# Side-chain swaps in a nanobody against a methyltransferase-like protein

The target is a methylated-DNA-protein-cysteine methyltransferase-like protein from Gammaproteobacteria.

Target sequence: MDGGGARTPVTAKKFTDAARRREMLYAALAQVPAGKVVTYGQLAELAGLGRAARWVGTQLSNLPDDSRLPWHRVINQAGRLSVPEGSESWLEQCQRLRCEGVQVSNGRVSLPRYRWQP

Starting nanobody, numbered sequentially like the target: QVQLQESGGGLVQAGGSLRLSCAASGGPISKYGMGWFRQAPGKEREFVAASLRGLGVTYYADSVRGRFTISRDNAKNTVYLEMNSLKPEDTAVYYCAALANRKSTVSEPENYDFWGQGTQVTVSS

Structure prediction before any mutation:
């Protein structure tokens, strides 16, 4: 029976990986230019995180209220804002996108027109 | 727990102006979306304006857009409603309110967690 032991616990390595993945996400998000949008899945791929759209959504929902990261440029695959309509977050996202010249109609953004294709 | 107290109401002639204040104590307004609502006799409480936390986004009911201005001063822990071009239809008790949940609809009074006691605004013709 192989009784060899690993020195690095999986839980500790997993937490370190999560922090590094979060920084990769933030770096990719910071690159999204004004007047363009990306989807959650696209952002995950741009950040080198593979298929991580749900995880990306969770990280963005946890950003501080005064974050300067352009979370407002991230929308779902259907071209909709994912935050609840009429909520504080929804109103902020609409206003910030419109100030950047992005047309927002009933919480929808045209992905063919506005999706960033780096 | 935040406590809210409105002031600045009164009697004014149509076309006039008033500035309402909402002083907060027991907690900072920077943690909340801040709203003004109003209620005329026999009517439901209706949304007037909101000042969103963070980047200073504001939102107005159509009936007051362009005439009313909401603002906040986090250092003074106070929210303001500047009312210009007042009409008799603006006659109501005006309430200040605080919204904790960023995912709740800002125009729905039932979503607000803390309320002031209100201040009367009367606009004579």
């Amino acid at each position: 029976m192989d009784g060899g032991g690993a020195r690095t616990p999986v839980t500790a390595k997993k937490f370190t990986d999560a922090a590094r993945r979060r920084e990769m996400l933030y770096a990719a998000l910071a690159q999204v230019p004004a007047g363009k949008v990306v989807t959650y899945g696209q952002l995950a791929e741009l950040a080198g995180l593979g298929r991580a759209a749900r995880w990306v959504g969770t990280q963005l929902s946890n950003l501080p209220d005064d974050s300067r990261l352009p979370w407002h440029r991230v929308i779902n695959q259907a071209g909709r804002l994912s935050v609840p309509e009429g909520s504080e977050s929804w109103l902020e996202q609409c206003q910030r996108l419109r100030c950047e010249g992005v047309q927002v109609s009933n919480g929808r953004v045209s992905l063919p027109r506005y999706r960033w294709q780096p | 727990q935040v406590q809210l107290q409105e002031s600045g109401g009164g009697l004014v002639q149509a076309g006039g102006s008033l500035r309402l204040s909402c002083a907060a104590s027991g907690g900072p307004i920077s943690k909340y979306g801040m709203g003004w609502f109003r209620q005329a006799p026999g009517k439901e409480r209706e949304f007037v304006a909101a000042s969103l936390r963070g980047l200073g986004v504001t939102y107005y009911a159509d009936s007051v857009r362009g005439r009313f201005t909401i603002s906040r001063d986090n250092a003074k822990n106070t929210v303001y409603l500047e009312m210009n071009s007042l009409k008799p239809e603006d006659t109501a008790v005006y309430y200040c309110a605080a919204l904790a949940n960023r995912k709740s609809t800002v125009s729905e009074p039932e979503n607000y967690d803390f309320w002031g006691q209100g201040t009367q605004v009367t606009v004579s013709s």

Nothing was measured: all structures and effects on binding are computed predictions.

## 1. Y59N and S104K

The first candidate combined Y59N in the binder's CDR2 with S104K in CDR3. Y59 rested against target L91, while S104 only grazed target G86, S87 and E88. Predicted affinity was essentially unchanged, and the starting design remained the template. N59 still reached L91 and K104 stayed peripheral, suggesting that neither original side chain was critical.

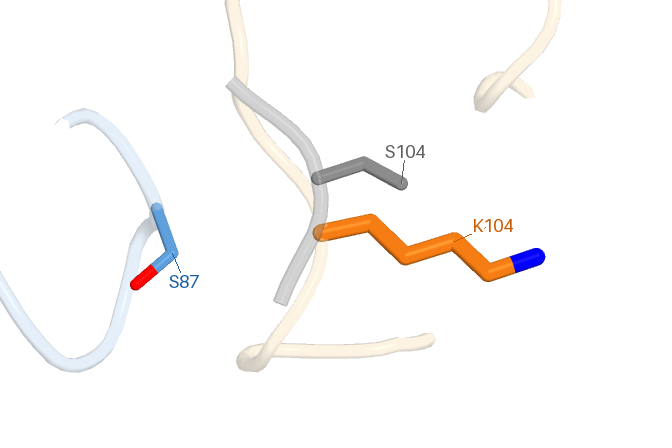
S104K beside target S87, with the old side chain gray, the new one orange and target residues blue. Dashes in these pictures mark polar contacts in a single prediction; the description keeps to bonds found in a majority of the models.

## 2. G33A and R53W

Binder G33, in CDR1, lay at the fringe of target E88. Binder R53, in CDR2, held that glutamate through a salt bridge, a backbone hydrogen bond and close packing. Swapping in alanine and tryptophan was predicted to be strongly deleterious. No reliable binding arrangement emerged. Losing the charge pair was a plausible cause, though the added methyl at position 33 could have contributed.

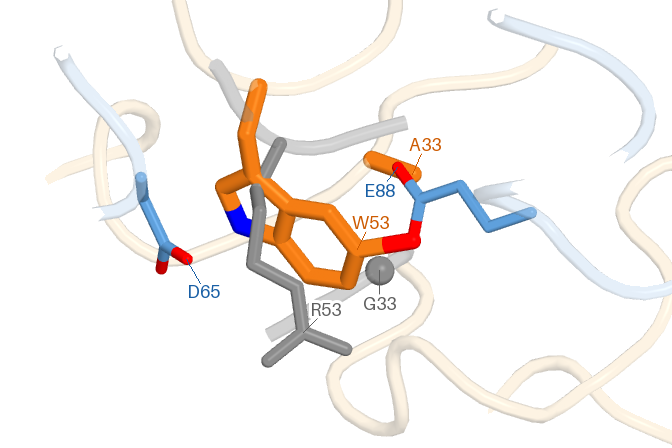
R53W and G33A with target D65 and E88.

## 3. G54D

Binder G54, in CDR2, had no lasting contact with the target. An aspartate there was predicted to be neutral, so the template stayed. D54 sat near the like charge of target E92, while binder R102 gained contact with target D65. Any repulsion was apparently mild or offset.

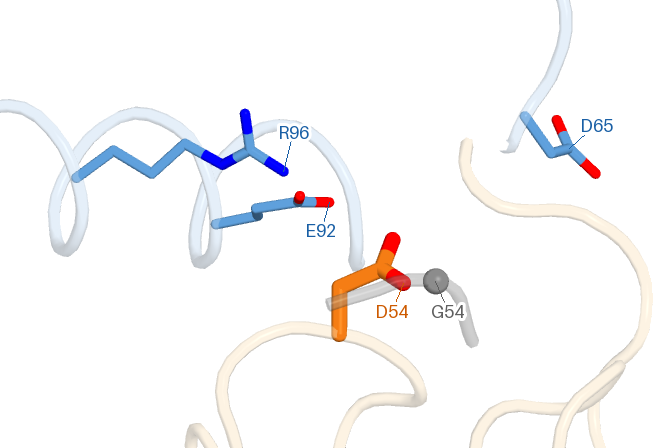
G54D with target D65, E92 and R96.

## 4. L52Q and R102A

Binder L52, in CDR2, touched target E88 and L91. R102, in CDR3, formed salt bridges with target D65, E88 and E92, and hydrogen-bonded to E88 and S89. With both swapped, the modelled interaction got weaker. A102 kept the backbone hydrogen bonds but lost the salt bridges, while Q52 traded L91 for a hydrogen bond to E92. The missing positive charge probably mattered, although the swaps were not separated.

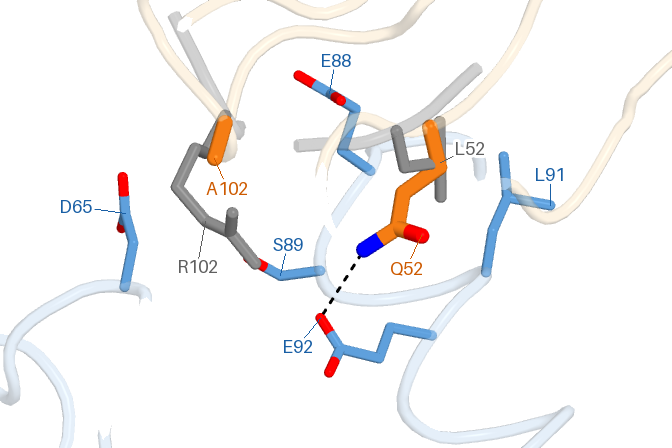
R102A and L52Q with target D65, E88, S89, L91 and E92.

## 5. R53Y and T58I

This candidate replaced binder R53, the partner of target E88, along with CDR2 residue T58, which had no stable target contact. Predicted affinity was much lower. The nanobody could not be placed with confidence. Like tryptophan, tyrosine cannot form a salt bridge, which pointed toward position 53 without clearing T58I.

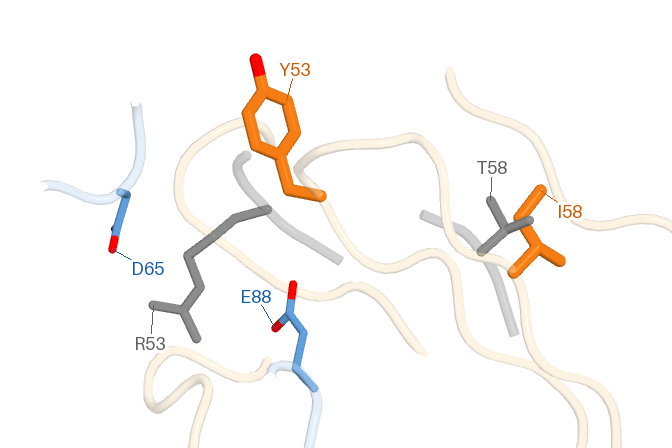
R53Y and T58I with target D65 and E88.

## 6. G54N and R102G

Asparagine replaced the binder's non-contacting G54, and glycine replaced R102, which bridged target D65, E88 and E92. The pair was predicted to be very harmful. The complex was too uncertain to show contacts. Since position 54 had tolerated the similarly sized aspartate, R102G was the likelier cause, removing a charge and perhaps loosening CDR3.

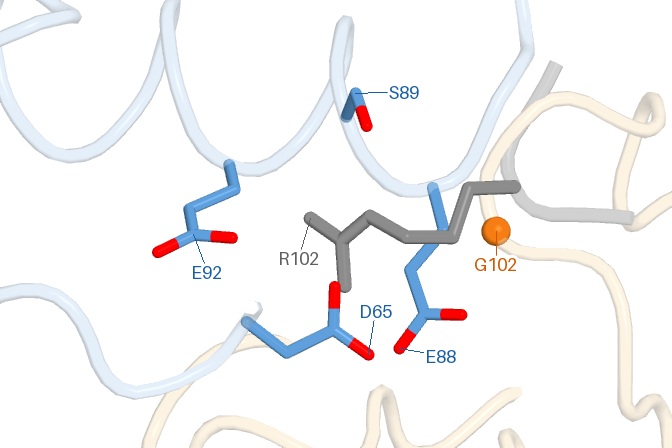
R102G with target D65, E88, S89 and E92.

## 7. R102Y and V106L

Alongside the swap of the salt-bridging R102, leucine replaced binder V106. This CDR3 valine made a main-chain hydrogen bond with target G86 and leaned on E88 and L91. Predicted affinity decreased sharply. With no dependable structure, both lost charge pairing and crowding by the larger leucine remained possible explanations.

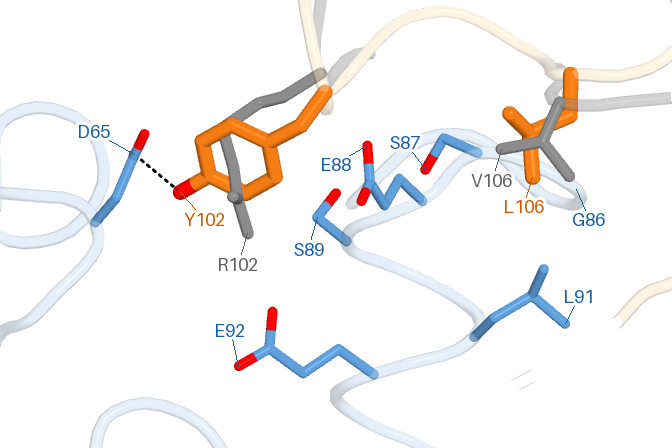
R102Y and V106L with target D65, G86, S87, E88, S89, L91 and E92.

## 8. R102K and V106E

The same binder positions changed again: R102, facing the target's acidic residues, became lysine, and V106, against target E88 and L91, became glutamate. The modelled interaction got far weaker. Again the placement was unreliable. Lysine preserved the charge but may not have reproduced arginine's reach and hydrogen bonding, or E106 may have repelled E88.

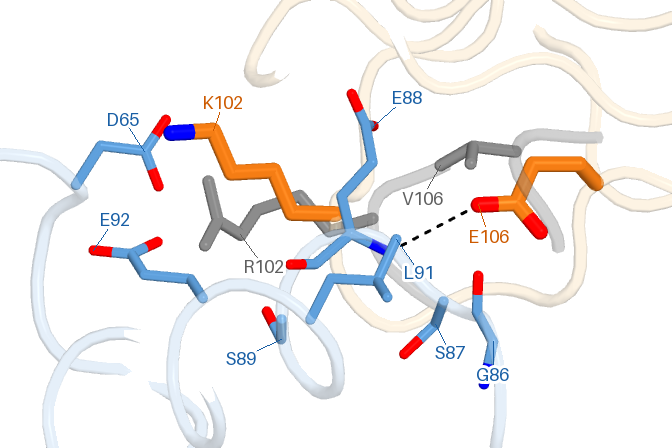
R102K and V106E with target D65, G86, S87, E88, S89, L91 and E92.

## 9. V57I and T105R

Binder V57, in CDR2, lay against E92 and Q95 on a target helix, and T105, in CDR3, touched target G86. With isoleucine and arginine in their places, predicted affinity was higher, and this candidate became the template. I57 kept the valine's partners, while R105 retained G86 and added a hydrogen bond to the backbone of target E85. Fuller packing, the new bond or extra positive charge could each have helped.

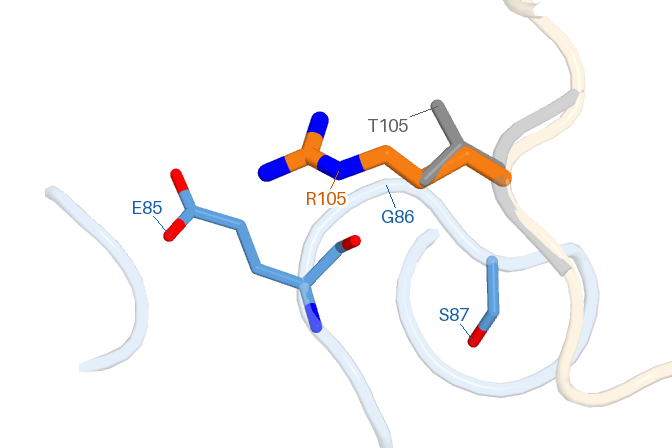
T105R with target E85, G86 and S87.

## 10. G54A

Binder G54, which lacked a steady partner, became alanine. This single swap was predicted to be beneficial and was carried forward. A54 nestled against target E92, although binder L55 lost contact with target R96, and binder R102 with the E88 side chain. The methyl group may have filled a small gap or steadied CDR2.

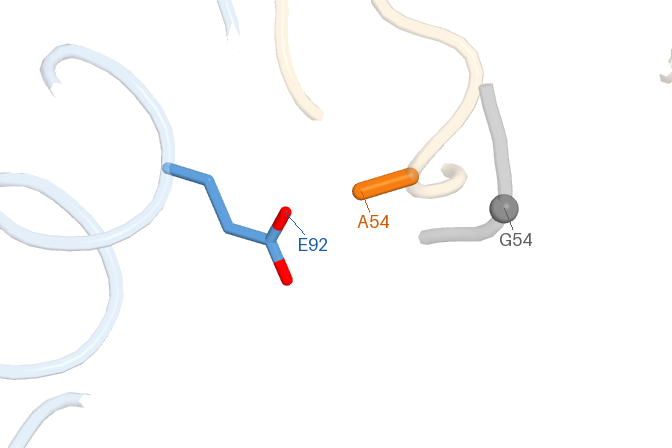
G54A beside target E92.

## 11. L99F and S104T

Both of these CDR3 residues were marginal: L99 brushed target E88, and S104 skirted target G86, S87 and E88. The swaps were predicted to be harmless but no improvement, and were not kept. F99 settled against E88, binder R102 regained its salt bridge there, and T104 remained peripheral. Why the added contacts brought no gain was unclear.

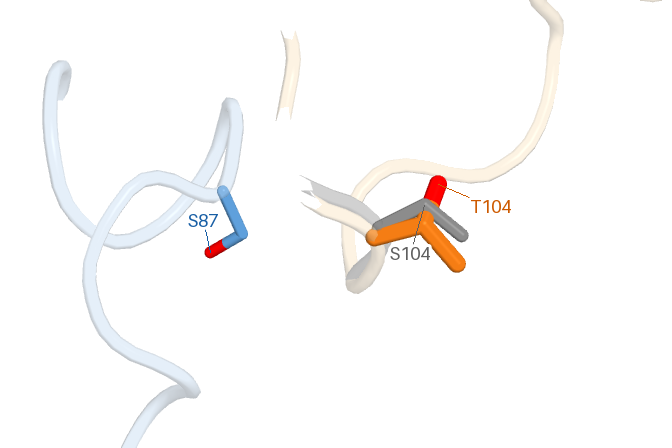
S104T beside target S87.

## 12. R102S and S104D

In this template, binder R102 paired with target D65 and E92 and bonded to the backbone of E88 and S89, while binder S104 hardly met the target. After both swaps, predicted affinity was far lower. S102 preserved the backbone bonds and hydrogen-bonded to S89, but the salt bridges vanished, and D104 stayed at the edge. Removing a positive charge and adding a negative one probably suited this acidic surface poorly.

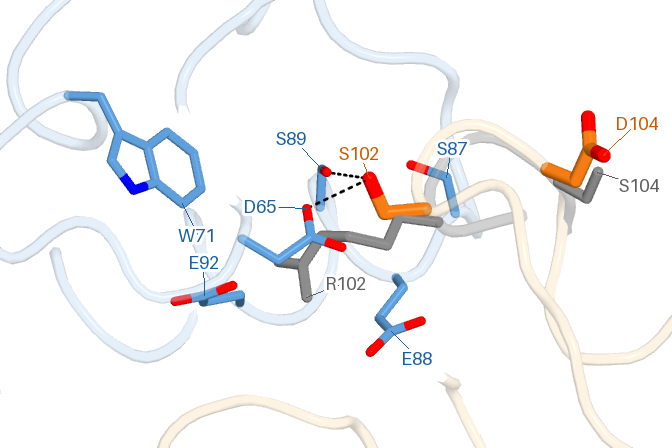
R102S and S104D with target D65, W71, S87, E88, S89 and E92.

## 13. R53S and K103S

Serines replaced binder R53, salt-bridged to target E88, and CDR3 residue K103, which lay along target P84 and S89. This was predicted to be highly deleterious. S53 still hydrogen-bonded to E88, and binder R102 formed a salt bridge to it, but S103 touched only P84. Those bonds apparently could not make up for the lost charges and reduced packing.

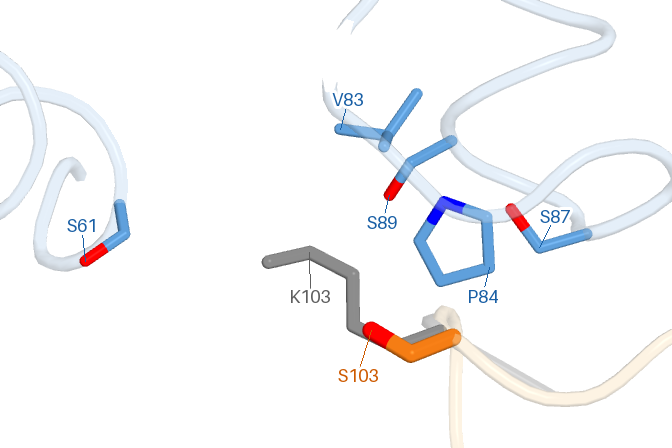
K103S with target S61, V83, P84, S87 and S89.

## 14. I57R and R102Y

Binder I57, resting on target E92 and Q95, became arginine, while R102, paired with target D65 and E92, became tyrosine. Predicted affinity decreased steeply. No trustworthy complex was obtained. An arginine elsewhere did not rescue the loss of R102, though I57R may have done harm of its own.

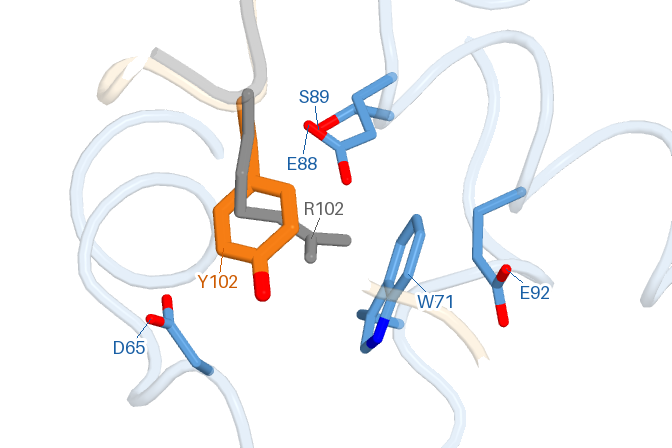
R102Y with target D65, W71, E88, S89 and E92.

## 15. L52A and K103F

Binder L52, against target E88 and L91, shrank to alanine, and K103, against target P84 and S89, became phenylalanine. The modelled interaction got stronger, and both swaps were kept. F103 spread across target S61, V83, P84 and S89, while A52 retained only E88. Binder G33 gained a backbone hydrogen bond to E88, and binder L55 met E92 and R96, although binder A54 left E92 and V106 left L91. The ring probably suited the nonpolar V83 and P84, but the smaller residue 52 may also have let the loops settle.

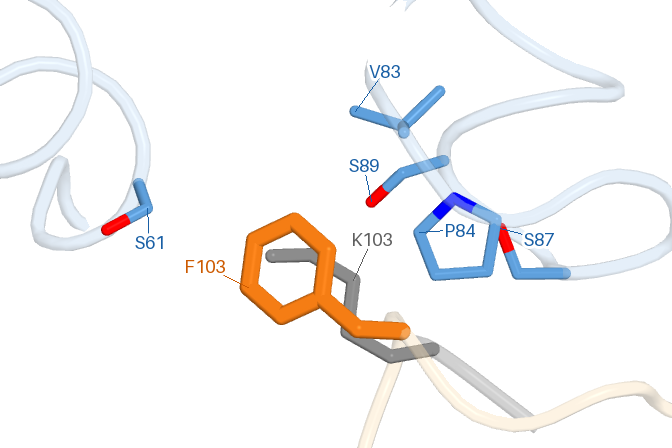
K103F with target S61, V83, P84, S87 and S89.

## The final design

Candidate 15 was the best overall, carrying L52A, G54A, V57I, K103F and T105R. Its predicted affinity was far higher than the starting design's, and its interface was modelled with confidence.

Final sequence: QVQLQESGGGLVQAGGSLRLSCAASGGPISKYGMGWFRQAPGKEREFVAASARALGITYYADSVRGRFTISRDNAKNTVYLEMNSLKPEDTAVYYCAALANRFSRVSEPENYDFWGQGTQVTVSS

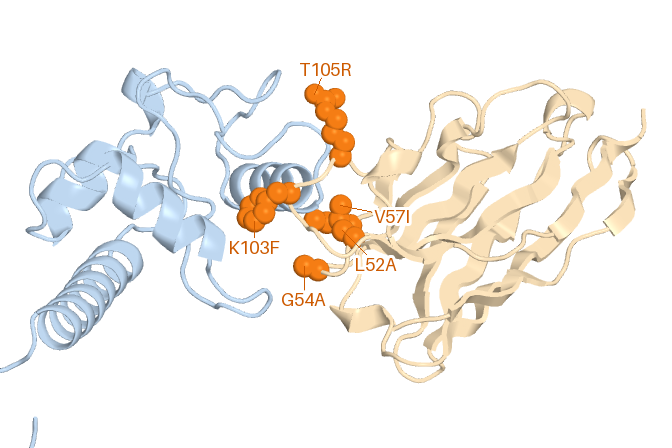
The final complex, with the target pale blue, the binder pale orange and side chains that differ from the start as orange spheres.

## What this target wants

The predictions favored arginines at binder positions 53 and 102, facing the target's acidic patch. In the final model, R53 paired with D65 and E88, while R102 paired with D65 and hydrogen-bonded to L63, E88 and S89. Main-chain bonds from binder G33 to E88 and from V106 to G86 supported them.

Around that core, the favored design used nonpolar side chains: binder F103 over target V83 and P84, and L55, I57 and Y59 along the helix bearing L91, E92, Q95 and R96. It also had alanines at 52 and 54 and arginine at 105, beside target G86. Of the retained swaps, only G54A was tested alone.

The main thing to avoid was replacing R53 or R102: every such candidate had lower predicted affinity, though each also carried a second swap. Candidates with leucine or glutamate at binder position 106 fared poorly too, but both lacked R102, so that warning was less certain.